User: Here is a 75-residue minibinder designed against a YqcC-like domain-containing protein from Reinekea.

Target: MSQDVCHLLDQCQALMERQNQWQTIAPLPRKLMSTAPFMVDTLSFLEWFQWVYIARLRALIEAGQPLPQGALVAPYAEESLKADGAENPELIALIRQLDELI

Starting design: SEEEKKELEKILKKLKENGNDKEIRAEAIKLLVRLMRKYPKETAEKMGNEGLANGNFTVEELIKAVETMLKIVSQ

Co-folded model of the target and the binder:
């Protein structure tokens, strides 16, 4: 379970790196303090996915802590990327696999 | 808007009747995302939820979120 999730997270990062969408500079701390769902008021989907979702899952796995259950991120990803004109079927497919494991 | 209100009322009914259906939950999430992007200040003020930051969308969380958005669009 955790090893499969780690593999999928690595694939997401590698894909985003190949697409020049993986950031090396974190969003301002103020943006990460949002309480809105998905931090929609301060972050794009890709920023939330990298800096909040992937980062949290990796931290939990490294700490040996339980992962959240009932994830359903793919619809958010799909709708947000469509709205931004940045549809990404390959990334959505990976996120769907993550949703199935978590 | 009246159309937004109708969309939210329709999905709220679907969630209450068949909320365990993943397609219904996905439909609700897509509608919420579209409206949250349109009303970002009201969303930030009225819809805080740490569970959603973890990607968790229980039926109960979706129902509360739709009800809150319905209040936002009805102002």
């Amino acid at each position: 379970m955790s090893q499969d999730v780690c593999h999928l997270l690595d694939q997401c990062q590698a894909l985003m790196e190949r697409q020049n969408q993986w950031q090396t500079i974190a969003p301002l701390p103020r943006k990460l303090m949002s309480t809105a769902p998905f931090m929609v008021d301060t972050l794009s989907f890709l920023e939330w996915f990298q800096w909040v979702y992937i980062a949290r899952l990796r931290a939990l796995i490294e700490a040996g802590q339980p992962l959240p259950q009932g994830a359903l991120v793919a619809p958010y990803a799909e709708e947000s990327l469509k709205a931004d004109g940045a549809e990404n079927p390959e990334l959505i497919a990976l996120i769907r696999q993550l949703d199935e494991l978590i | 808007s009246e159309e937004e209100k109708k969309e939210l009322e329709k999905i709220l009914k679907k969630l209450k009747e068949n909320g365990n259906d993943k397609e219904i939950r996905a439909e609700a999430i897509k509608l919420l995302v579209r409206l949250m992007r349109k009303y970002p200040k009201e969303t930030a003020e009225k819809m805080g939820n740490e569970g959603l930051a973890n990607g968790n969308f229980t039926v109960e969380e979706l129902i509360k979120a739709v009800e809150t958005m319905l209040k936002i669009v009805s102002q």

How does it sit?

Advisor: The binder's second helix lies against the target's P75, Y76 and E79, with salt bridges to E78, D84 and E100. The binder's stretch from M47 to F57 meets the target's loops around P37 and L72, making backbone hydrogen bonds to both. All structures and binding effects here, however plausible, are computed, not measured. Each mutant is compared with the template, the best design so far.

User: The first mutant has I29A and M47Q. I29 rests on the target's L72, P75 and Y76, and M47 on its P37. Does predicted binding hold, rise or fall?

Advisor: It falls. Q47 still meets P37, but A29 keeps only L72. Alanine probably leaves that hydrophobic patch underfilled, though the swaps aren't separated.

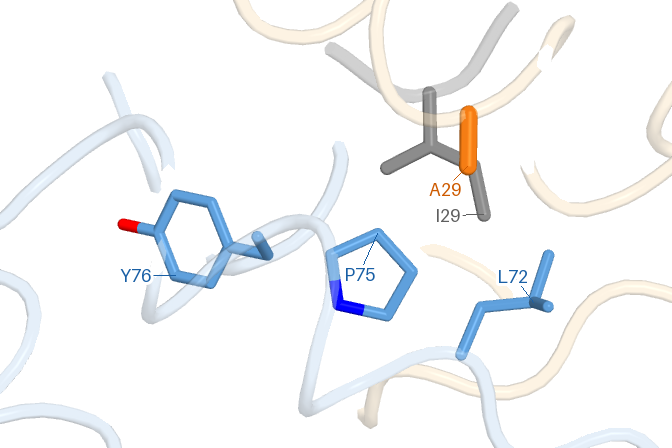
I29A beside the target's L72, P75 and Y76, with the old side chain gray, the new one orange and target residues blue. Throughout, dashed lines are the polar contacts of just the one model drawn; the text follows the consensus of the predictions, so the two can differ.

User: K22 forms a salt bridge with the target's E100, and P40 lies against its D41. True or false: K22N with P40K would boost predicted affinity.

Advisor: False; it stays about level, so the template stands. N22 only grazes the target's L72, and K40 its V40 and D41. Neither old contact seems essential.

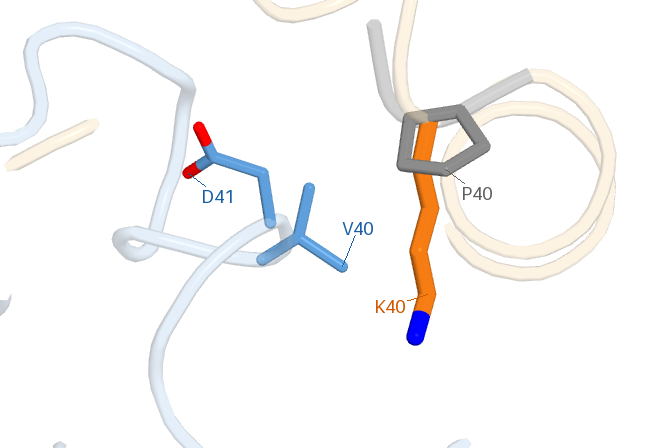
P40K beside the target's V40 and D41.

User: N54 hydrogen-bonds to the target's R56 and touches P68, while the binder's N56 skims the target's P68 to A71. Do N54M and N56I improve recognition?

Advisor: Yes, predicted recognition improves, and this becomes the template. M54 lies along R56 without the hydrogen bond, and I56 settles on P68, G70 and A71. The binder's I29, V33 and L52 also gain contacts with the target's F38. Burying more nonpolar surface probably helps, though neither swap can take sole credit.

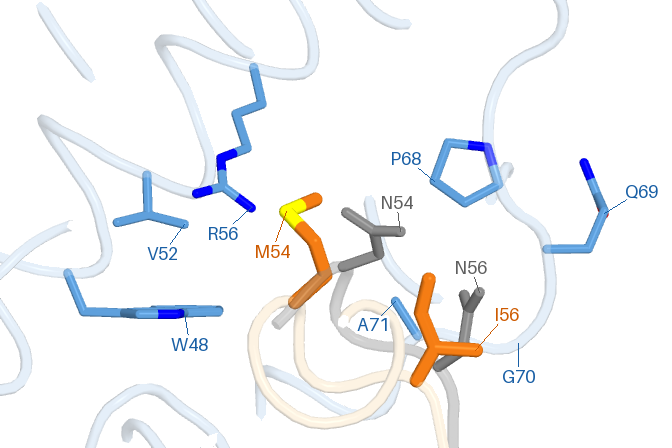
N54M and N56I beside the target's R56, P68, G70 and A71.

User: K30 lies on the target's P75 and E79 and pairs with its E78, while R34 brushes E79. Is binding worse or better with K30R and R34E?

Advisor: Worse, the predictions say. R30 keeps only P75, losing the salt bridge, and E34 puts a negative charge near E79. Either could hurt on this acidic face.

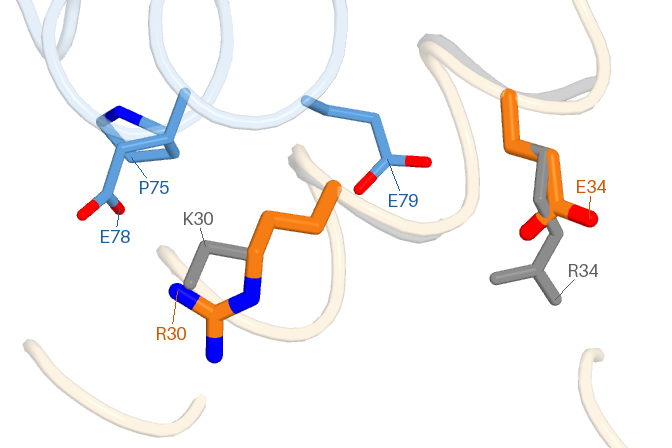
K30R and R34E beside the target's P75, E78 and E79.

User: T58 has no lasting contact with the target. Does T58S retain, exceed or fall short of the template's binding?

Advisor: It is predicted to retain it, and the template is unchanged. S58 also stays clear of the target, so the lost methyl group apparently matters little.

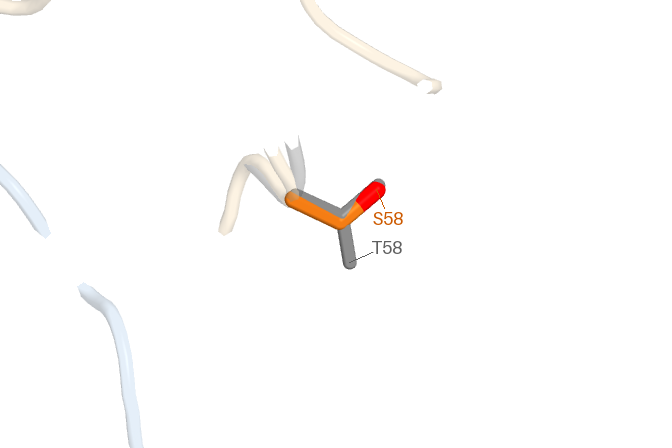
T58S, with no target residue close enough to draw.

User: In this template K22 has no steady partner, and V33 sits on the target's F38, Y76 and E79. True or false: K22Y with V33I would raise affinity.

Advisor: False; computed affinity goes down. Y22 reaches the target's L72, and I33 keeps valine's partners. The larger isoleucine may crowd a snug site, but the contacts don't show which swap is responsible.

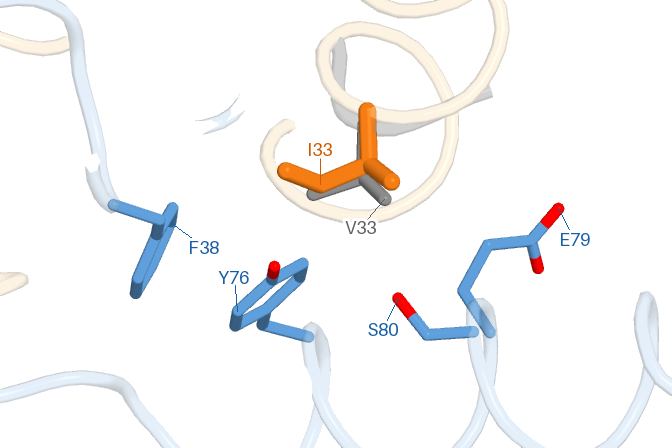
V33I beside the target's F38, Y76 and E79.

User: A44 touches the target's D41. A53 nestles against its T35 and M39, with a backbone hydrogen bond to W48. Do A44Q and A53R improve recognition?

Advisor: No, modelled recognition worsens. R53 keeps those contacts and adds hydrogen bonds to the target's backbone at L32 and S34, while Q44 hardly reaches D41. The binder's G55 loses its backbone bond to the target's L72, so the added bulk may shift the fit.

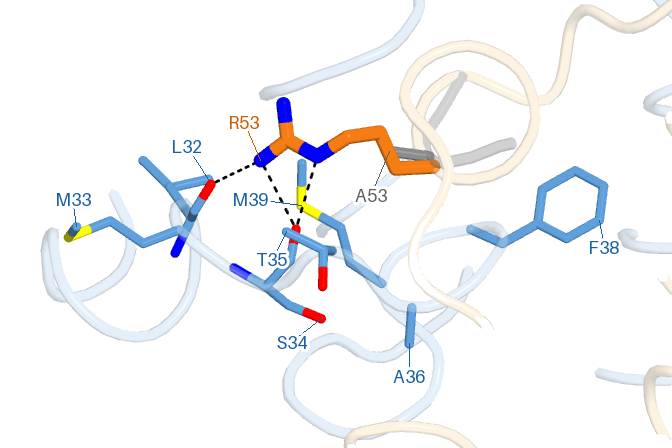
A53R beside the target's L32, S34, T35 and M39.

User: What about A53H alone, replacing that same alanine by the target's T35, M39 and W48: worse or better?

Advisor: Worse, in the prediction. H53 keeps M39 and W48 but loses T35, and the backbone bonds from the binder's N49 and G55 to the target's T35 and L72 disappear. The ring probably pushes the two backbones apart.

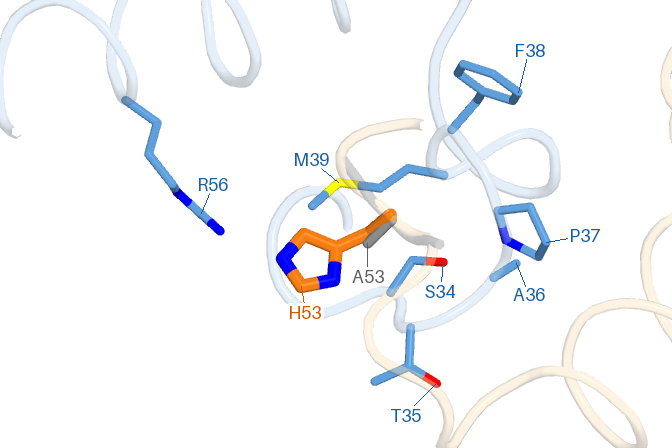
A53H beside the target's T35 and M39.

User: K30 pairs with the target's E78 and touches P75 and E79; M54 lies along its R56. Where do K30L and M54D leave binding relative to the template?

Advisor: Far short of it, as computed. No reliable bound arrangement emerges, so there are no new contacts to read. Losing the salt bridge and placing a charge at a packing position are both plausible causes.

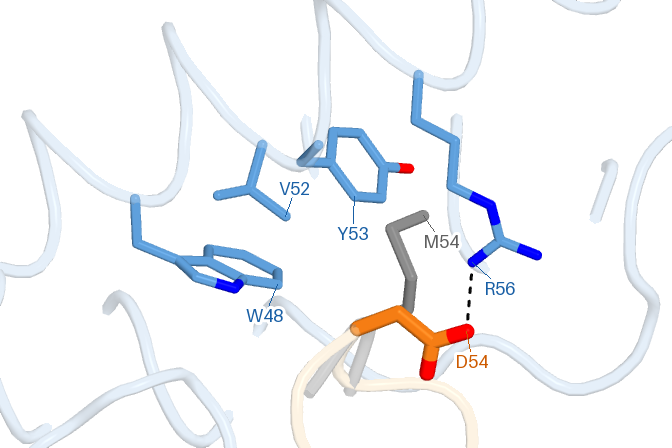
M54D beside the target's W48, V52, Y53 and R56.

User: L52 rests on the target's P37 and makes a backbone hydrogen bond with F38. True or false: L52Q would boost affinity.

Advisor: True, predicted affinity goes up, and this is the new template. Q52 keeps both contacts, and the binder's M54 now touches the target's V52. Glutamine may suit a partly exposed spot, but the contacts don't clearly explain the gain.

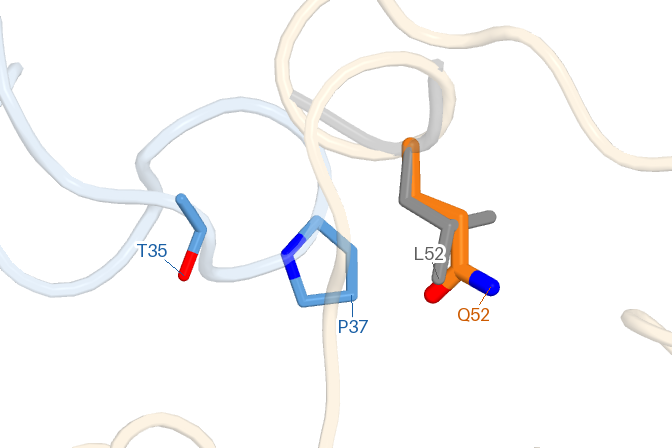
L52Q beside the target's T35 and P37.

User: I29 now covers the target's F38, P75 and Y76, and I56 its P68, G70 and A71. Do I29Q and I56L improve recognition?

Advisor: No, predicted recognition worsens sharply. Q29 hydrogen-bonds to the target's L72 backbone and touches P75, but leaves both aromatic rings. L56 loses G70, and the binder's G55 loses its backbone bond. As with the I29A mutant, this suggests that position 29 needs hydrophobic bulk, although both mutants carry a second swap.

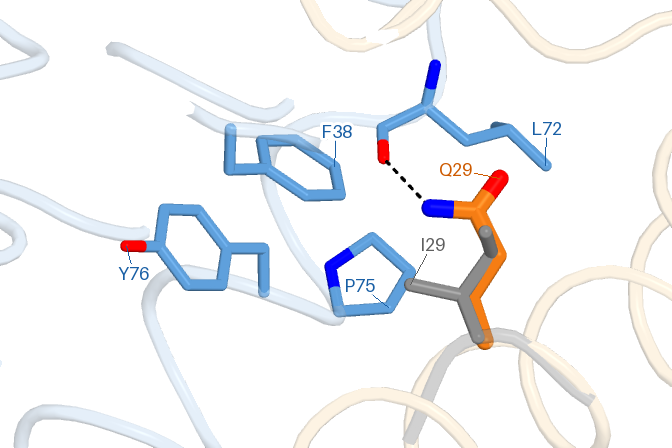
I29Q beside the target's F38, L72, P75 and Y76.

User: M36 lies on the target's P37 and V40. Does binding get worse or better with M36Y?

Advisor: It is expected to get worse. Y36 has the same partners, so the contacts offer no explanation. A flexible methionine may simply fit better than a rigid ring.

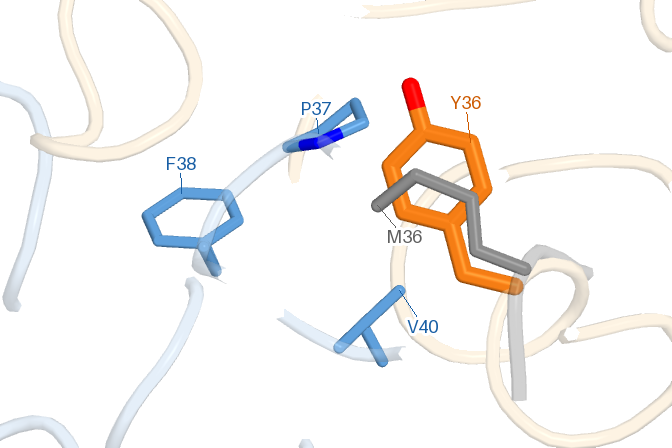
M36Y beside the target's P37, F38 and V40.

User: K5 is away from the interface, and K22 pairs with the target's E100 in the current template. Does K5I with K22F retain, exceed or fall short of its binding?

Advisor: It exceeds it in the predictions and becomes the template. F22 gives up the salt bridge to rest on the target's L72, while I5 makes no steady contact. Covering that leucine is a plausible benefit, but Y22 also reached it in a mutant that fared worse, and an indirect effect of I5 remains possible.

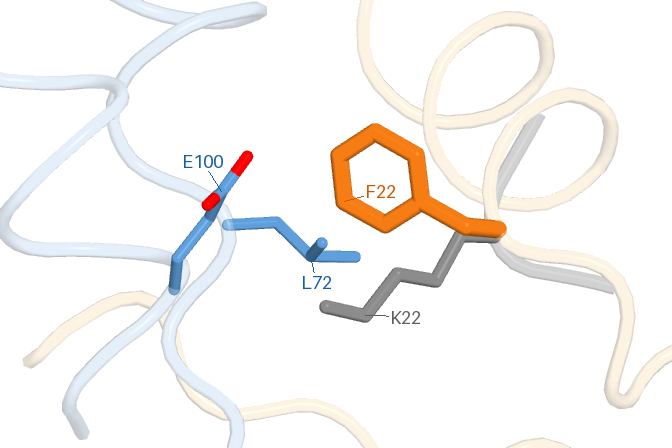
K22F beside the target's L72 and E100.

User: Back to A53, against the target's T35 and M39 and bonded to W48. True or false: A53N would raise affinity.

Advisor: False; modelled affinity drops. N53 keeps M39 and W48 and hydrogen-bonds to the target's backbone at T35 and A36, but no longer packs against T35. With arginine and histidine, this points to a tight space where extra hydrogen bonds don't repay extra size.

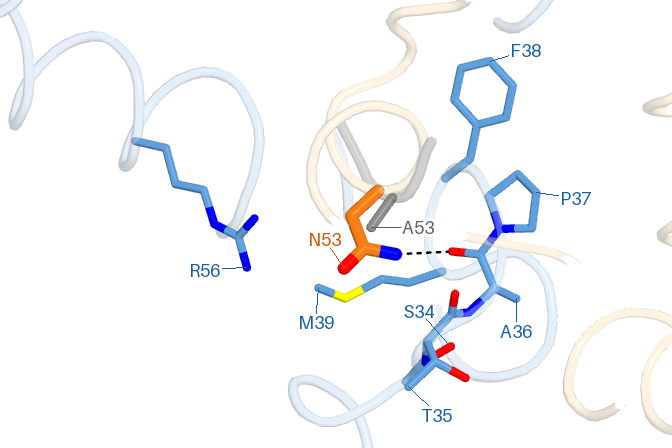
A53N beside the target's T35, A36 and M39.

User: I24 makes no steady target contact, and G48 lightly brushes the target's T35, A36 and P37. Do I24V and G48P improve recognition?

Advisor: No, computed recognition is far worse. V24 stays off the target, P48 grazes only T35, and the binder's I29 loses the target's Y76. Proline could distort the binder's loop, or valine could loosen its core.

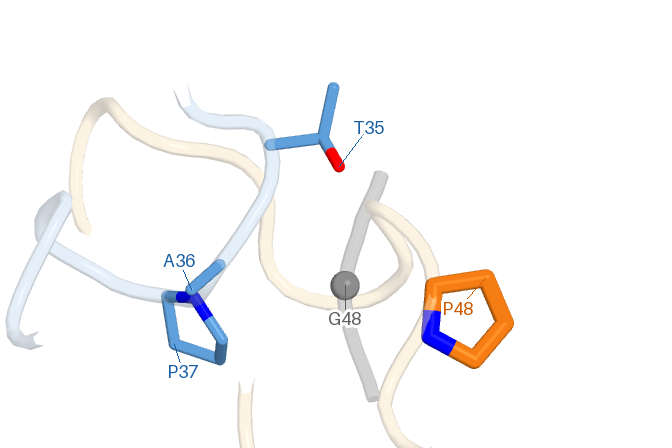
G48P beside the target's T35, A36 and P37.

User: N18 sits in a binder loop, without a regular target partner. Is N18H worse or better?

Advisor: Most likely neither, by the prediction, so the template stays. H18 finds no partner either, which fits a position outside the interface.

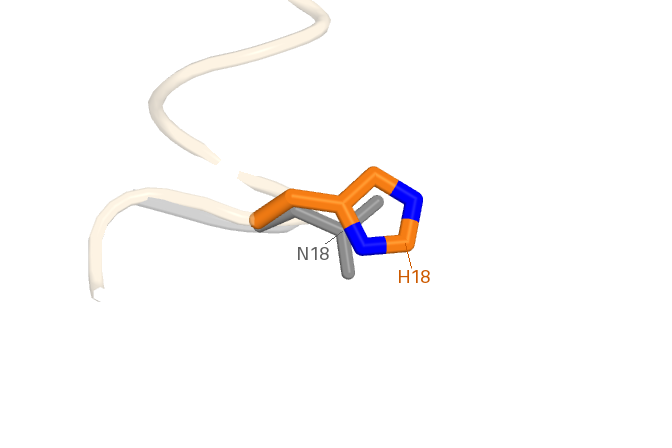
N18H, with no target residue close enough to draw.

User: F22 rests on the target's L72, and G48 skims its T35 to P37. How does F22K with G48P compare with the template?

Advisor: Its predicted binding falls far short. K22 regains the salt bridge to the target's E100, P48 just brushes T35, and the binder's A53 loses T35. Suspicion falls on the proline, which both this and the I24V mutant carry.

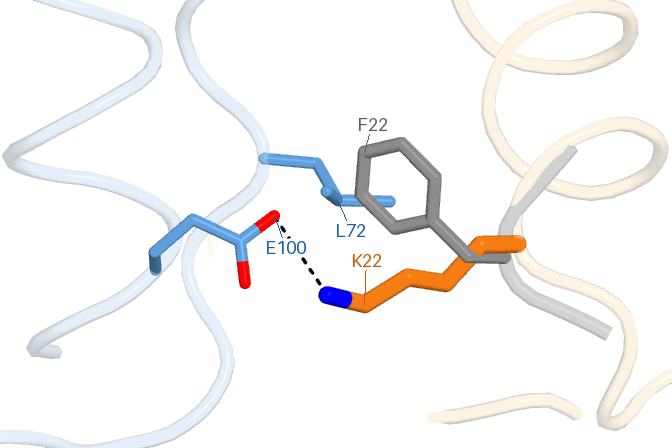
F22K beside the target's L72 and E100.

User: Take G48P alone, replacing the glycine beside the target's T35, A36 and P37. True or false: it would boost affinity.

Advisor: False; predicted affinity plunges, so this swap suffices for a large loss. P48 again keeps only a faint touch on T35. Glycine can adopt backbone angles that proline cannot, and the loop probably needs them to position the binder's N49 and the helix that follows.

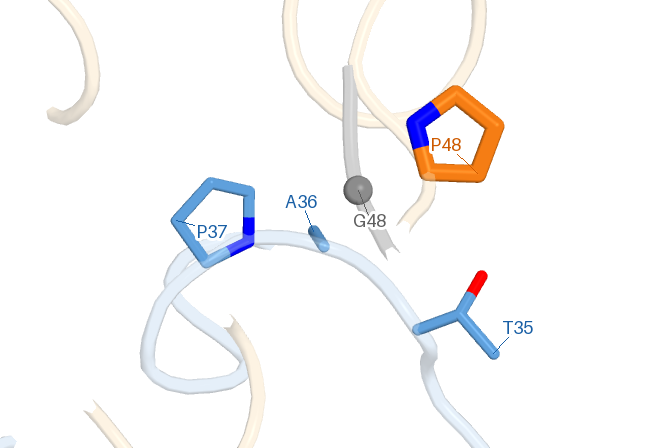
G48P beside the target's T35, A36 and P37.

User: E67 has no steady target contact, and G48 borders the target's T35 to P37. Does pairing E67K with G48P improve recognition?

Advisor: No, it is again predicted to be far worse. K67 stays off the target and P48 only grazes T35. The charge reversal apparently cannot offset the proline.

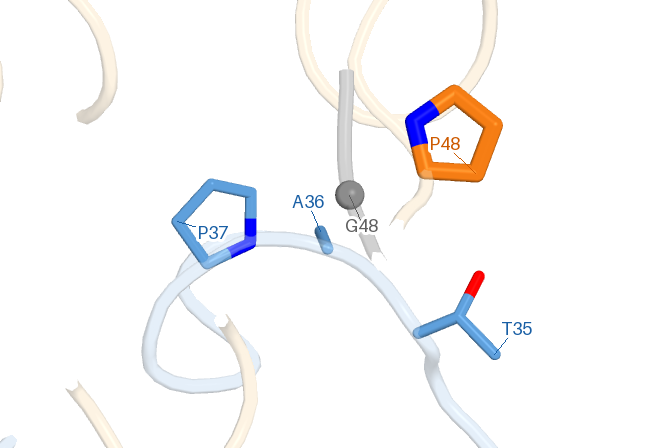
G48P beside the target's T35, A36 and P37.

User: Which design is best overall?

Advisor: The template carrying K5I, K22F, L52Q, N54M and N56I. Its predicted binding is far better than the starting design's, and its interface is modelled with confidence.

Final design: SEEEIKELEKILKKLKENGNDFEIRAEAIKLLVRLMRKYPKETAEKMGNEGQAMGIFTVEELIKAVETMLKIVSQ

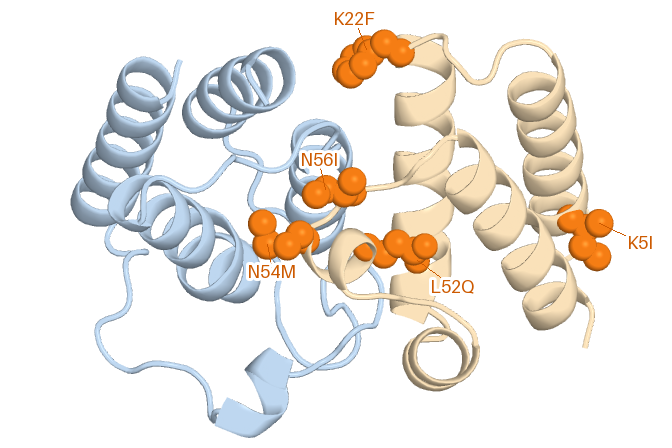
The final complex, with the target pale blue, the binder pale orange and side chains that differ from the start as orange spheres.

User: So what does this target want from a binder?

Advisor: The predictions favor hydrophobic cover for the target's F38, L72, P75 and Y76, supplied by the binder's I29, V33 and probably F22. Beside that patch they favor positive charge, with the binder's K30, R34 and R37 facing the target's E78, E79 and D84. The binder's M54 by the target's Y53 and R56, and I56 on its P68 to A71 loop, add nonpolar packing. Many of these preferences come from paired swaps, so they are tentative.

The clearest evidence concerns the target's T35 to V40 loop. There the predictions favor flexible methionine at binder position 36, glycine at 48, glutamine at 52 and small alanine at 53, with backbone hydrogen bonds from N49, Q52, A53 and G55 anchoring the segment to the target. They argue against proline at 48, larger residues at 53 and tyrosine at 36, and less firmly against a small or polar residue at 29 or acidic ones at 34 and 54.